Q: The target is the pentatricopeptide repeat-containing protein At1g61870, mitochondrial-like, from Cucurbita.

Target sequence: MVSKGVKPNSSSYDAIIHGYGNVGDIELATKVLKSMLEDGHVSPSSRIYYSLIRSMVKEGEFDLALETCREIIKRRWVPPFEAMEGLVRGLVCISKVEEAKEVVEKTKKMLKGPAMDSWGKIEAALSL

Starting minibinder: NRFIREIEREIKEFFRRAREQAREFREAMKEIKKEVRKSENPGENREEIKILEKLLRELKRLIRSENPRNQRRIRRILKRILRIIMEILL

Co-folded model of the target and the binder:
């Protein structure tokens, strides 16, 4: 909840969310994002979501990363490839193969050229 | 060798992320000061802002050193800055 005397702007929310992601506190980073969305005065940018999903994958929070990936795609943004590779590998590792297939299929439609070729190699290596 | 290169890459990435975070905190500090001046009680957060400025100076110094021994201290300072920013804003 935002104090009546001091109101966070977009850059303040970005710094807080990115900061908690950097120190590995995914739970608090997502709580701050939820506060930003509930506030409604500023909208999260794609940069916040990309930063957050990278942190989630690094910390092994694959269920949260999947939710974040779905939100990125819903907003018609192109997710960062390295994070998507990490997410797919992580989902396979925790036996969520159907979810991994979903991520591959949806992100493949957004990629062109060399990124699509790299994606195909990863898909084959993971038997997807 | 591969282990050494990977460790060096991780250290470089840590300092790269820390530098980026420090820049973002400086931008947020400018906006926090601006919003605090506009608030109904601008003196309320005066001490917190002074502490924040001190921490940002120390963070910059430690990041510039690029000394891997300082990684834990940098993380502690980052967490303190985050707590103070949260306290002022939320």
């Amino acid at each position: 909840m935002v104090s009546k005397g001091v109101k966070p702007n977009s850059s303040s929310y970005d710094a807080i969310i990115h900061g908690y992601g950097n120190v590995g506190d995914i739970e608090l980073a997502t709580k701050v994002l939820k506060s930003m969305l509930e506030d409604g005065h500023v909208s999260p940018s794609s940069r916040i979501y990309y930063s957050l999903i990278r942190s989630m994958v690094k910390e092994g929070e694959f269920d949260l990363a999947l939710e974040t990936c779905r939100e990125i795609i819903k907003r018609r943004w192109v997710p960062p490839f390295e994070a998507m590779e990490g997410l797919v590998r992580g989902l396979v590792c925790i036996s969520k193969v159907e979810e991994a297939k979903e991520v591959v299929e949806k992100t493949k439609k957004m990629l062109k050229g060399p990124a699509m070729d790299s994606w195909g190699k990863i898909e084959a290596a993971l038997s997807l | 060798n591969r282990f050494i290169r990977e460790i060096e890459r991780e250290i470089k990435e840590f300092f790269r992320r820390a530098r980026e975070q420090a820049r973002e905190f400086r931008e947020a500090m400018k906006e926090i000061k601006k919003e605090v001046r506009k608030s109904e009680n601008p003196g309320e957060n005066r001490e917190e802002i002074k502490i924040l400025e001190k921490l940002l100076r120390e963070l910059k110094r430690l990041i510039r050193s690029e000394n891997p021994r300082n990684q834990r201290r940098i993380r502690r300072i980052l967490k303190r800055i985050l707590r103070i920013i949260m306290e002022i804003l939320l």

A: Every structure and binding outcome here comes from prediction rather than measurement.

Q: What do the binder substitutions F25L, S39I and L82Y do?

A: This variant is predicted to bind far worse, so the starting design remains the parent sequence. In the parent, L82 on helix 3 rests against target I16, G19 and Y20, F25 grazes target A15, and S39 lies on target G5. The variant cannot be placed reliably. Tyrosine may be too bulky at 82, though no substitution is isolated.

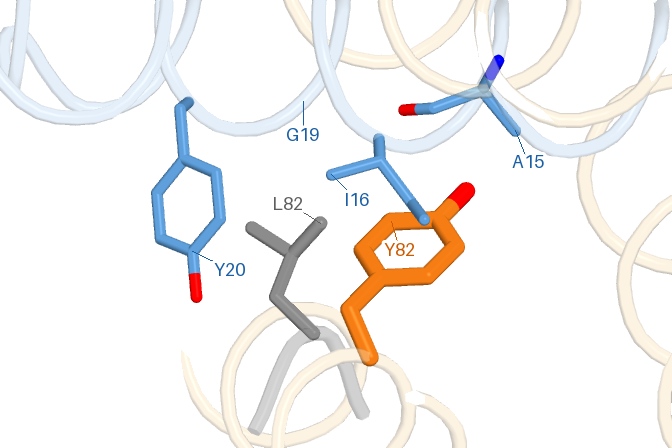
L82Y is overlaid on the parent's pose, with the old side chain gray, the new one orange, and target A15, I16, G19 and Y20 blue. Each close-up shows one of several predicted models, with close polar atoms joined by dashes; some don't hold up in repeat predictions, and the text doesn't count them.

Q: What about K60M, I85L and E87R?

A: Predicted binding is stronger, and this becomes the parent sequence. Binder position 85 packs against target I16 with either side chain, while 60 and 87 make no lasting contact before or after. Binder L78 gains contact with target V23. Leucine, which suits helices better than isoleucine, may help seat helix 3, but the credit belongs to the set.

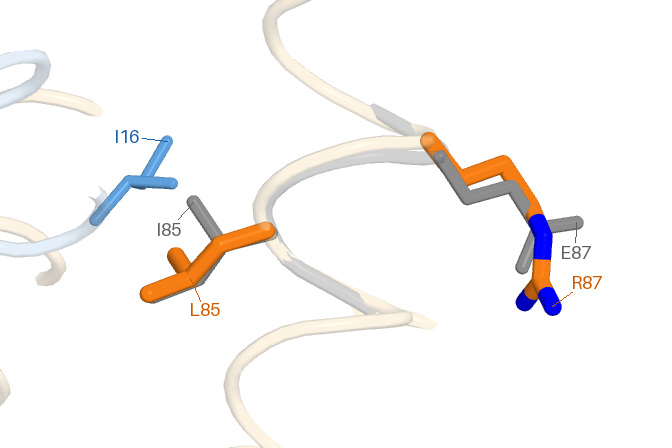
I85L and E87R are shown with target I16.

Q: How do L78M and L90F fare?

A: The variant outperforms the parent sequence in silico, and both substitutions carry forward. Binder M78 stays on target V23. At the binder's end, L90 touched target P8, Y13 and V32; F90 keeps P8 and Y13 and adds a backbone hydrogen bond to target K4. Binder E20 stops packing against target H18. An aromatic ring plausibly suits the proline and tyrosine, although M78 may also contribute.

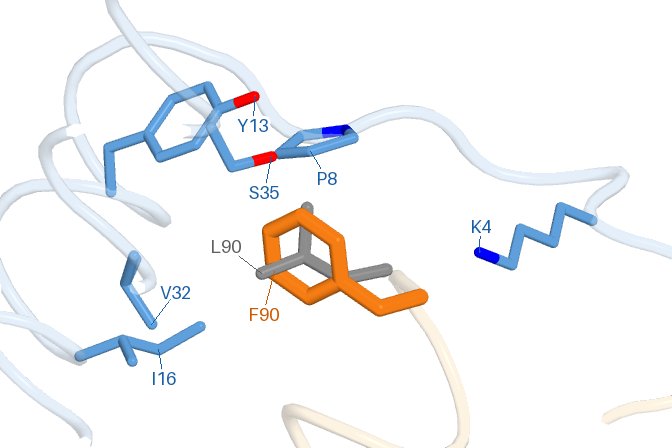
L90F is shown with target K4, P8, Y13 and V32.

Q: And I32V, E35D and R75L?

A: Predicted binding is about the same, and the parent sequence stays. Shortening binder I32 exchanges packing on target V6 for a faint touch of S12, while binder D35 keeps V6. Binder L75 settles onto target V23, which arginine only brushed, and binder Q21 loses packing on target G19. Gains and losses may cancel.

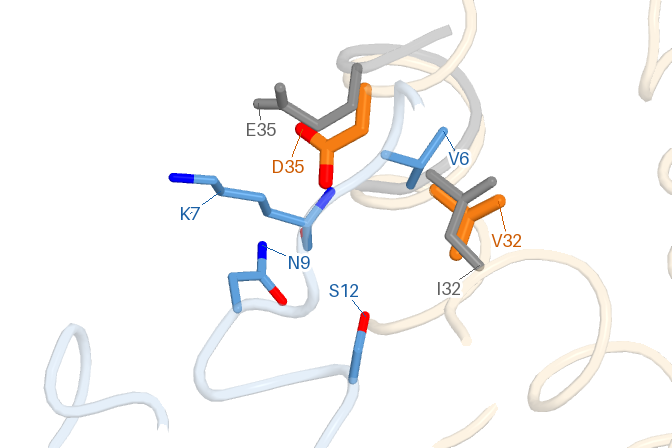
E35D and I32V appear beside target V6, K7, N9 and S12.

Q: What happens with L82A, L85E and F90L?

A: The variant underperforms by a wide margin in silico and is dropped. In the parent, L82 and L85 share target I16, and F90 covers target P8 and Y13. No dependable binding mode emerges afterward. Shrinking two hydrophobic side chains and placing a charge beside I16 probably undermines this nonpolar patch.

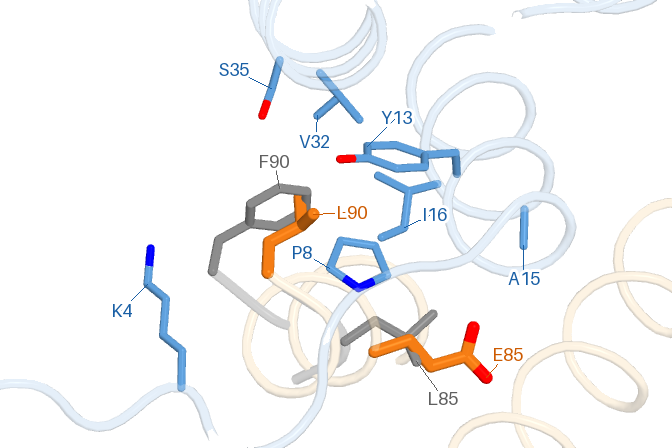
F90L and L85E are overlaid on the parent's pose near target P8, Y13 and I16.

Q: What comes of E31K, E35L and E44R?

A: Predicted binding is much weaker. Binder K31 hydrogen-bonds to target S11, which glutamate only grazed, L35 keeps target V6, and R44 loses a faint touch of target S3. Binder F90 gains target S35, but binder E20 loses its salt bridge to target R47, and E24 its packing on target H18. Removing three acids makes the binder more positive, which may be unfavorable near target K4 and K7.

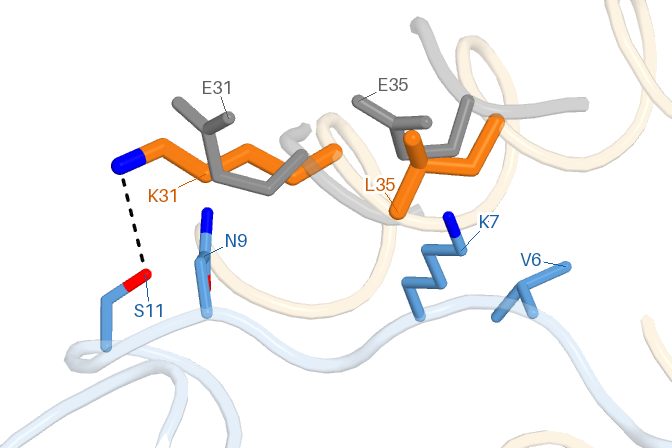
E31K and E35L are shown with target V6, K7, N9 and S11.

Q: How about E31P with F90Y?

A: This pair is predicted to bind worse than the parent sequence. Binder position 31 skims target N9 and S11 either way. Y90 lies against target S35, giving up phenylalanine's contacts with K4, P8 and Y13. The added hydroxyl may displace the ring, and proline may distort helix 1.

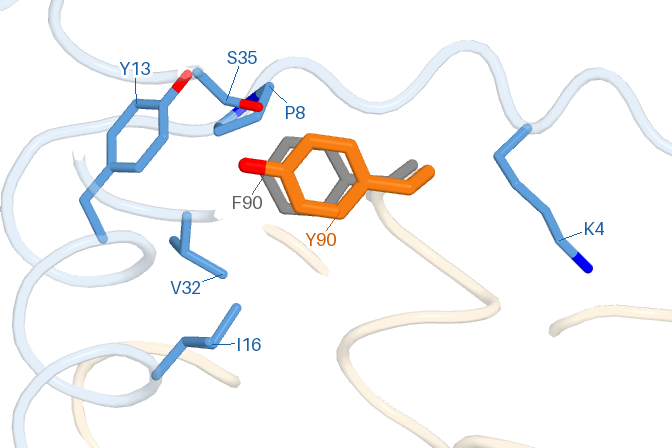
F90Y appears among target K4, P8, Y13 and S35.

Q: What do E20Y, I88E and F90Y give?

A: They give far weaker predicted binding. The parent pairs E20 with target R47, sets I88 on target V6, and holds F90 against target P8 and Y13. The variant's placement is uncertain, but tyrosine cannot replace the salt bridge, and glutamate is probably a poor partner for valine.

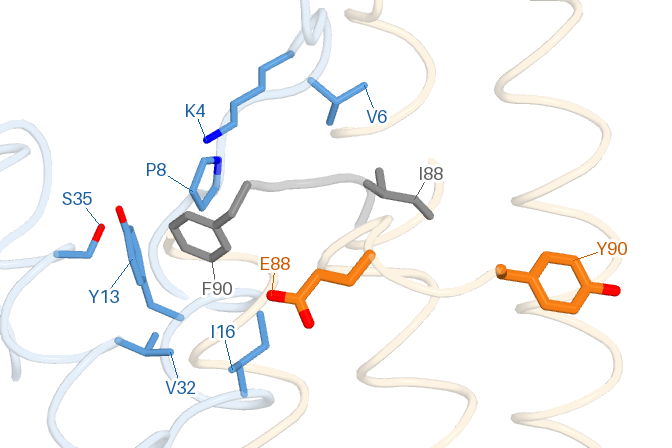
F90Y and I88E are overlaid on the parent's pose by target K4, V6, P8 and Y13.

Q: And E20D, A28I and S39V?

A: In silico, this variant underperforms badly. In the parent, E20 reaches target R47, the small A28 sits against target S12, and S39 brushes target G5. With no trustworthy complex for the variant, the cause is a guess: isoleucine may hold helix 1 off the surface, and aspartate may fall short of R47.

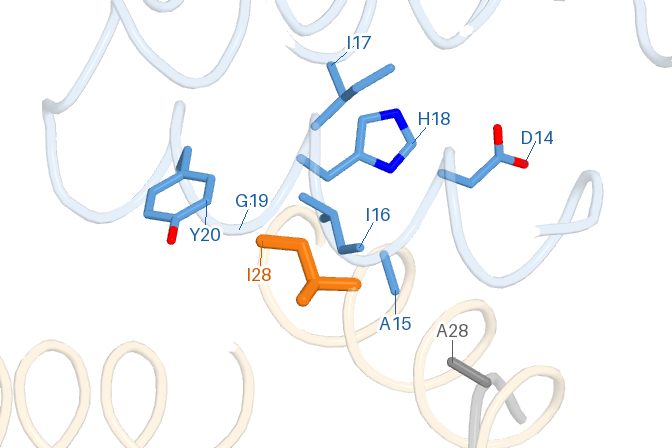
A28I is overlaid on the parent's pose, with target residues D14 through Y20.

Q: What is the effect of E27K and M78I?

A: The variant is predicted to bind about as well as the parent sequence, which is kept. Binder K27 packs against target S11, which glutamate hardly reached, and I78 still meets target V23. Binder Q21 loses packing on target G19, and E24 its hydrogen bond to target H18. Position 78 seems to accept several hydrophobic shapes.

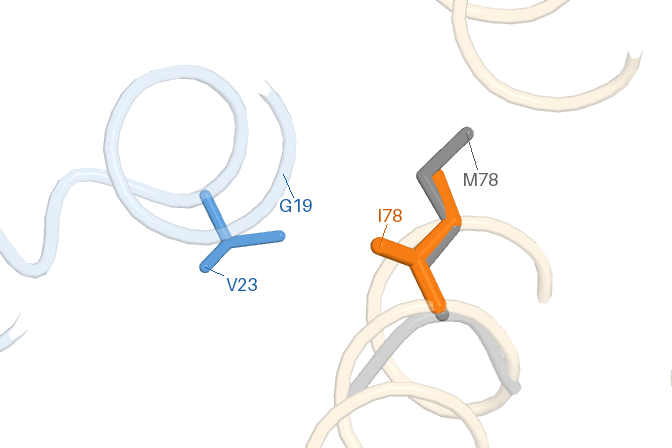
M78I is shown with target G19 and V23.

Q: What about Q21F, E31S and R83I?

A: Predicted binding is far weaker. Binder Q21 hydrogen-bonds to target N22 and the backbone of A15 and G19, and packs against H18 and G19; phenylalanine retains only the G19 packing. Binder S31 gains a hydrogen bond to target N9, and position 83 still just grazes target Y20. Binder R17 picks up target N22, while F25 loses target A15. Removing glutamine's amide is the likeliest cause, though it is not isolated.

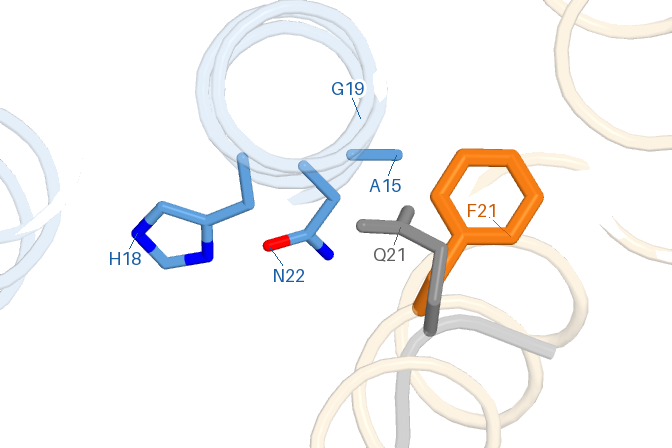
Q21F appears with target A15, H18, G19 and N22.

Q: How does the binder respond to F25L and F90M?

A: It is predicted to bind much worse. Binder L25 scarcely reaches target A15, where phenylalanine packed. M90 shifts from target K4, P8 and Y13 to V32 and S35. Binder E44 gains target M1, and E24 loses packing on target H18. Either aromatic ring may fill space that its replacement cannot.

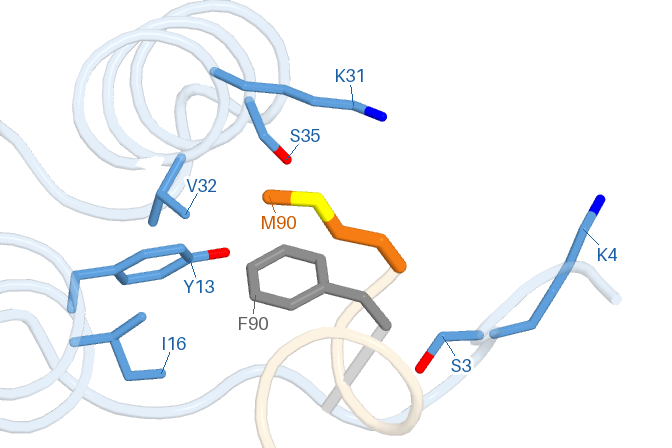
F90M is shown with target K4, Y13, V32 and S35.

Q: What follows from Q21D, G43D and F90L?

A: The variant underperforms the parent sequence in silico. Binder D21 keeps only the hydrogen bond to target N22, probably because aspartate is shorter and cannot donate to backbone carbonyls. L90 holds target P8 and Y13 and adds V32, but lacks the K4 bond. Binder position 43 stays out of contact, and E24 loses packing on target H18.

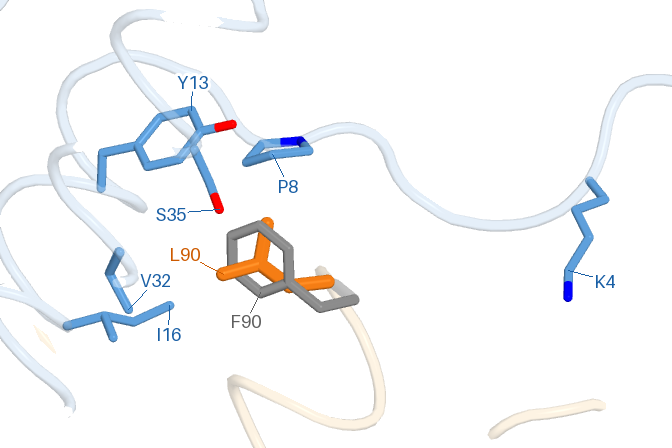
F90L appears among target K4, P8, Y13 and V32.

Q: And E27L with K79I?

A: Predicted binding is essentially unchanged, so neither is kept. Binder I79 packs against target V23 as lysine did, suggesting that this contact needs no charge. L27 loses a marginal touch of target S11. Binder R17 bonds to target N22 and R75 meets target V23, perhaps offsetting the loss of binder E20's salt bridge to target R47.

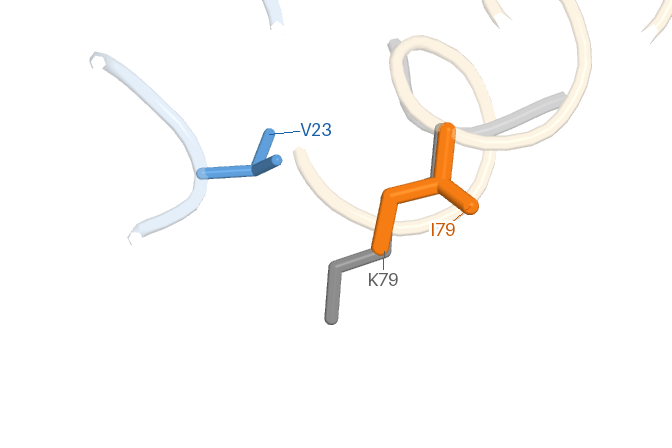
K79I is shown beside target V23.

Q: What do E31K and E35R do?

A: Together they are predicted to make the design bind far worse. Binder position 31 still skims target N9 and S11, and R35 keeps target V6 while adding a hydrogen bond to the K7 backbone. Binder F25 loses target A15. These contacts hardly explain so large a drop. As in the earlier E31K variant, added positive charge near the target's lysines may be responsible.

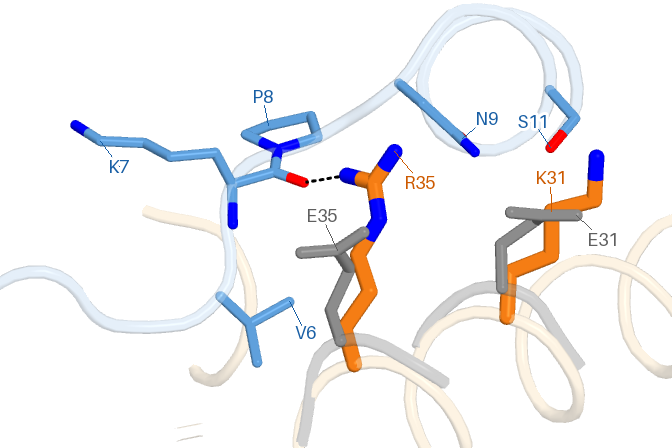
E35R and E31K appear with target V6, K7, P8, N9 and S11.

Q: How do I32E, L82W and L89V fare?

A: The variant underperforms severely in silico. In the parent, I32 and L89 share target V6, L89 also meets target P8, and L82 lies over target I16, G19 and Y20. No convincing arrangement is found for the variant. Tryptophan may overfill the site at 82, while glutamate and the shorter valine may weaken the hydrophobic cover of V6.

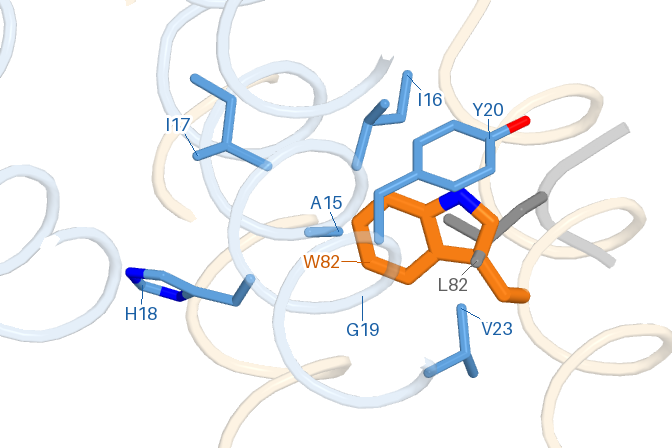
L82W is overlaid on the parent's pose near target I16, G19, Y20 and V23.

Q: What about L85E and F90I?

A: Predicted binding is much weaker. The parent's L85 contacts target I16, and its F90 contacts target K4, P8 and Y13; the variant's contacts are too uncertain to read. Both variants containing L85E behave this way, consistent with a cost for burying charge, but both also replace F90.

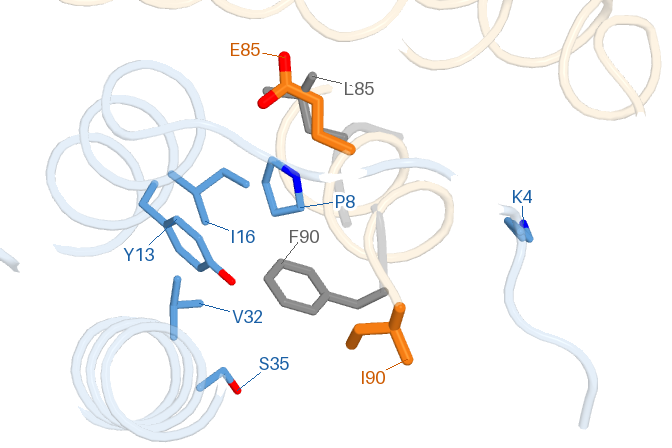
F90I and L85E are shown with target K4, P8, Y13 and I16.

Q: What happens with E24R, L85A and L89F?

A: The variant performs on a par with the parent sequence in silico and is not adopted. Binder R24 still packs against target A15 and H18 but loses the H18 hydrogen bond, and A85 still reaches target I16. F89 extends leucine's contacts with target V6 and P8 to K7, S12 and I16. Meanwhile, binder F90 leaves target P8 and Y13, E20 loses target R47, and R17 bonds to target N22. The larger ring at 89 may compensate for the losses.

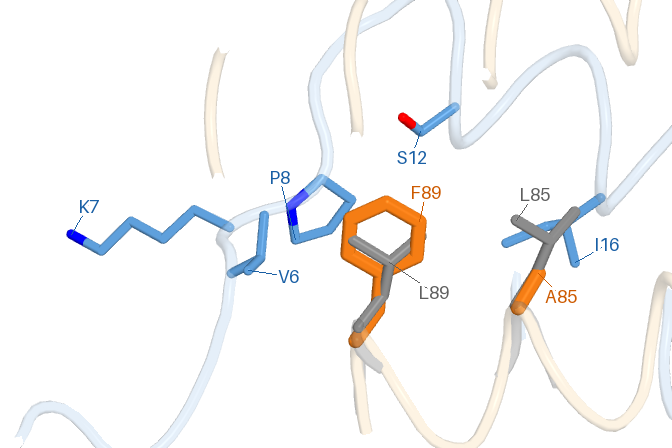
L89F and L85A appear with target V6, K7, P8, S12 and I16.

Q: Which design is best overall?

A: It is the one carrying K60M, L78M, I85L, E87R and L90F. It is predicted to bind far better than the starting design, with a confidently modelled interface.

Final sequence: NRFIREIEREIKEFFRRAREQAREFREAMKEIKKEVRKSENPGENREEIKILEKLLRELMRLIRSENPRNQRRIRRIMKRILRILMRILF

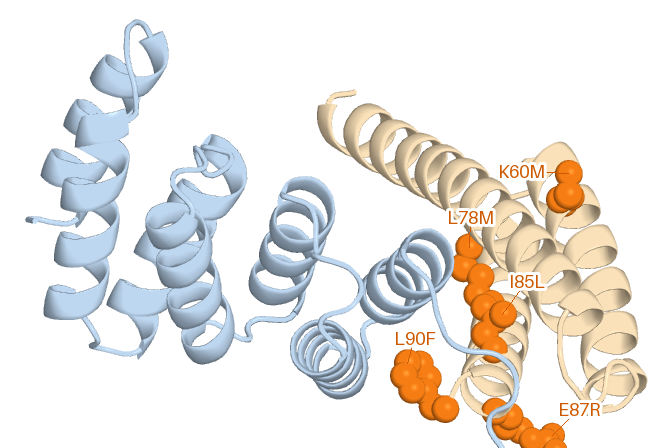
The whole final complex shows the target in pale blue and the binder in pale orange, with side chains that differ from the start as orange spheres.

Q: What does this target want from a binder?

A: The predictions favor a hydrophobic face on helix 3: binder L82, L85 and M86 around target I16, M78 on target V23, and I88 and L89 on target V6, followed by F90 against target P8 and Y13. On helix 1, they favor glutamine at 21 to bond with target N22 and the nearby backbone, phenylalanine at 25 over target A15, a small residue at 28 against target S12, and a nonpolar one at 32. Binder E20 and E24 add polar contacts with target R47 and H18, though these appear replaceable, and positions 27, 75, 78 and 79 tolerate some variation.

They disfavor acids at binder positions 32, 85 and 88, much larger or smaller residues at 82, replacement of Q21 or F90, and added positive charge around 31 and 35. Because every variant combines substitutions, each of these preferences remains an inference.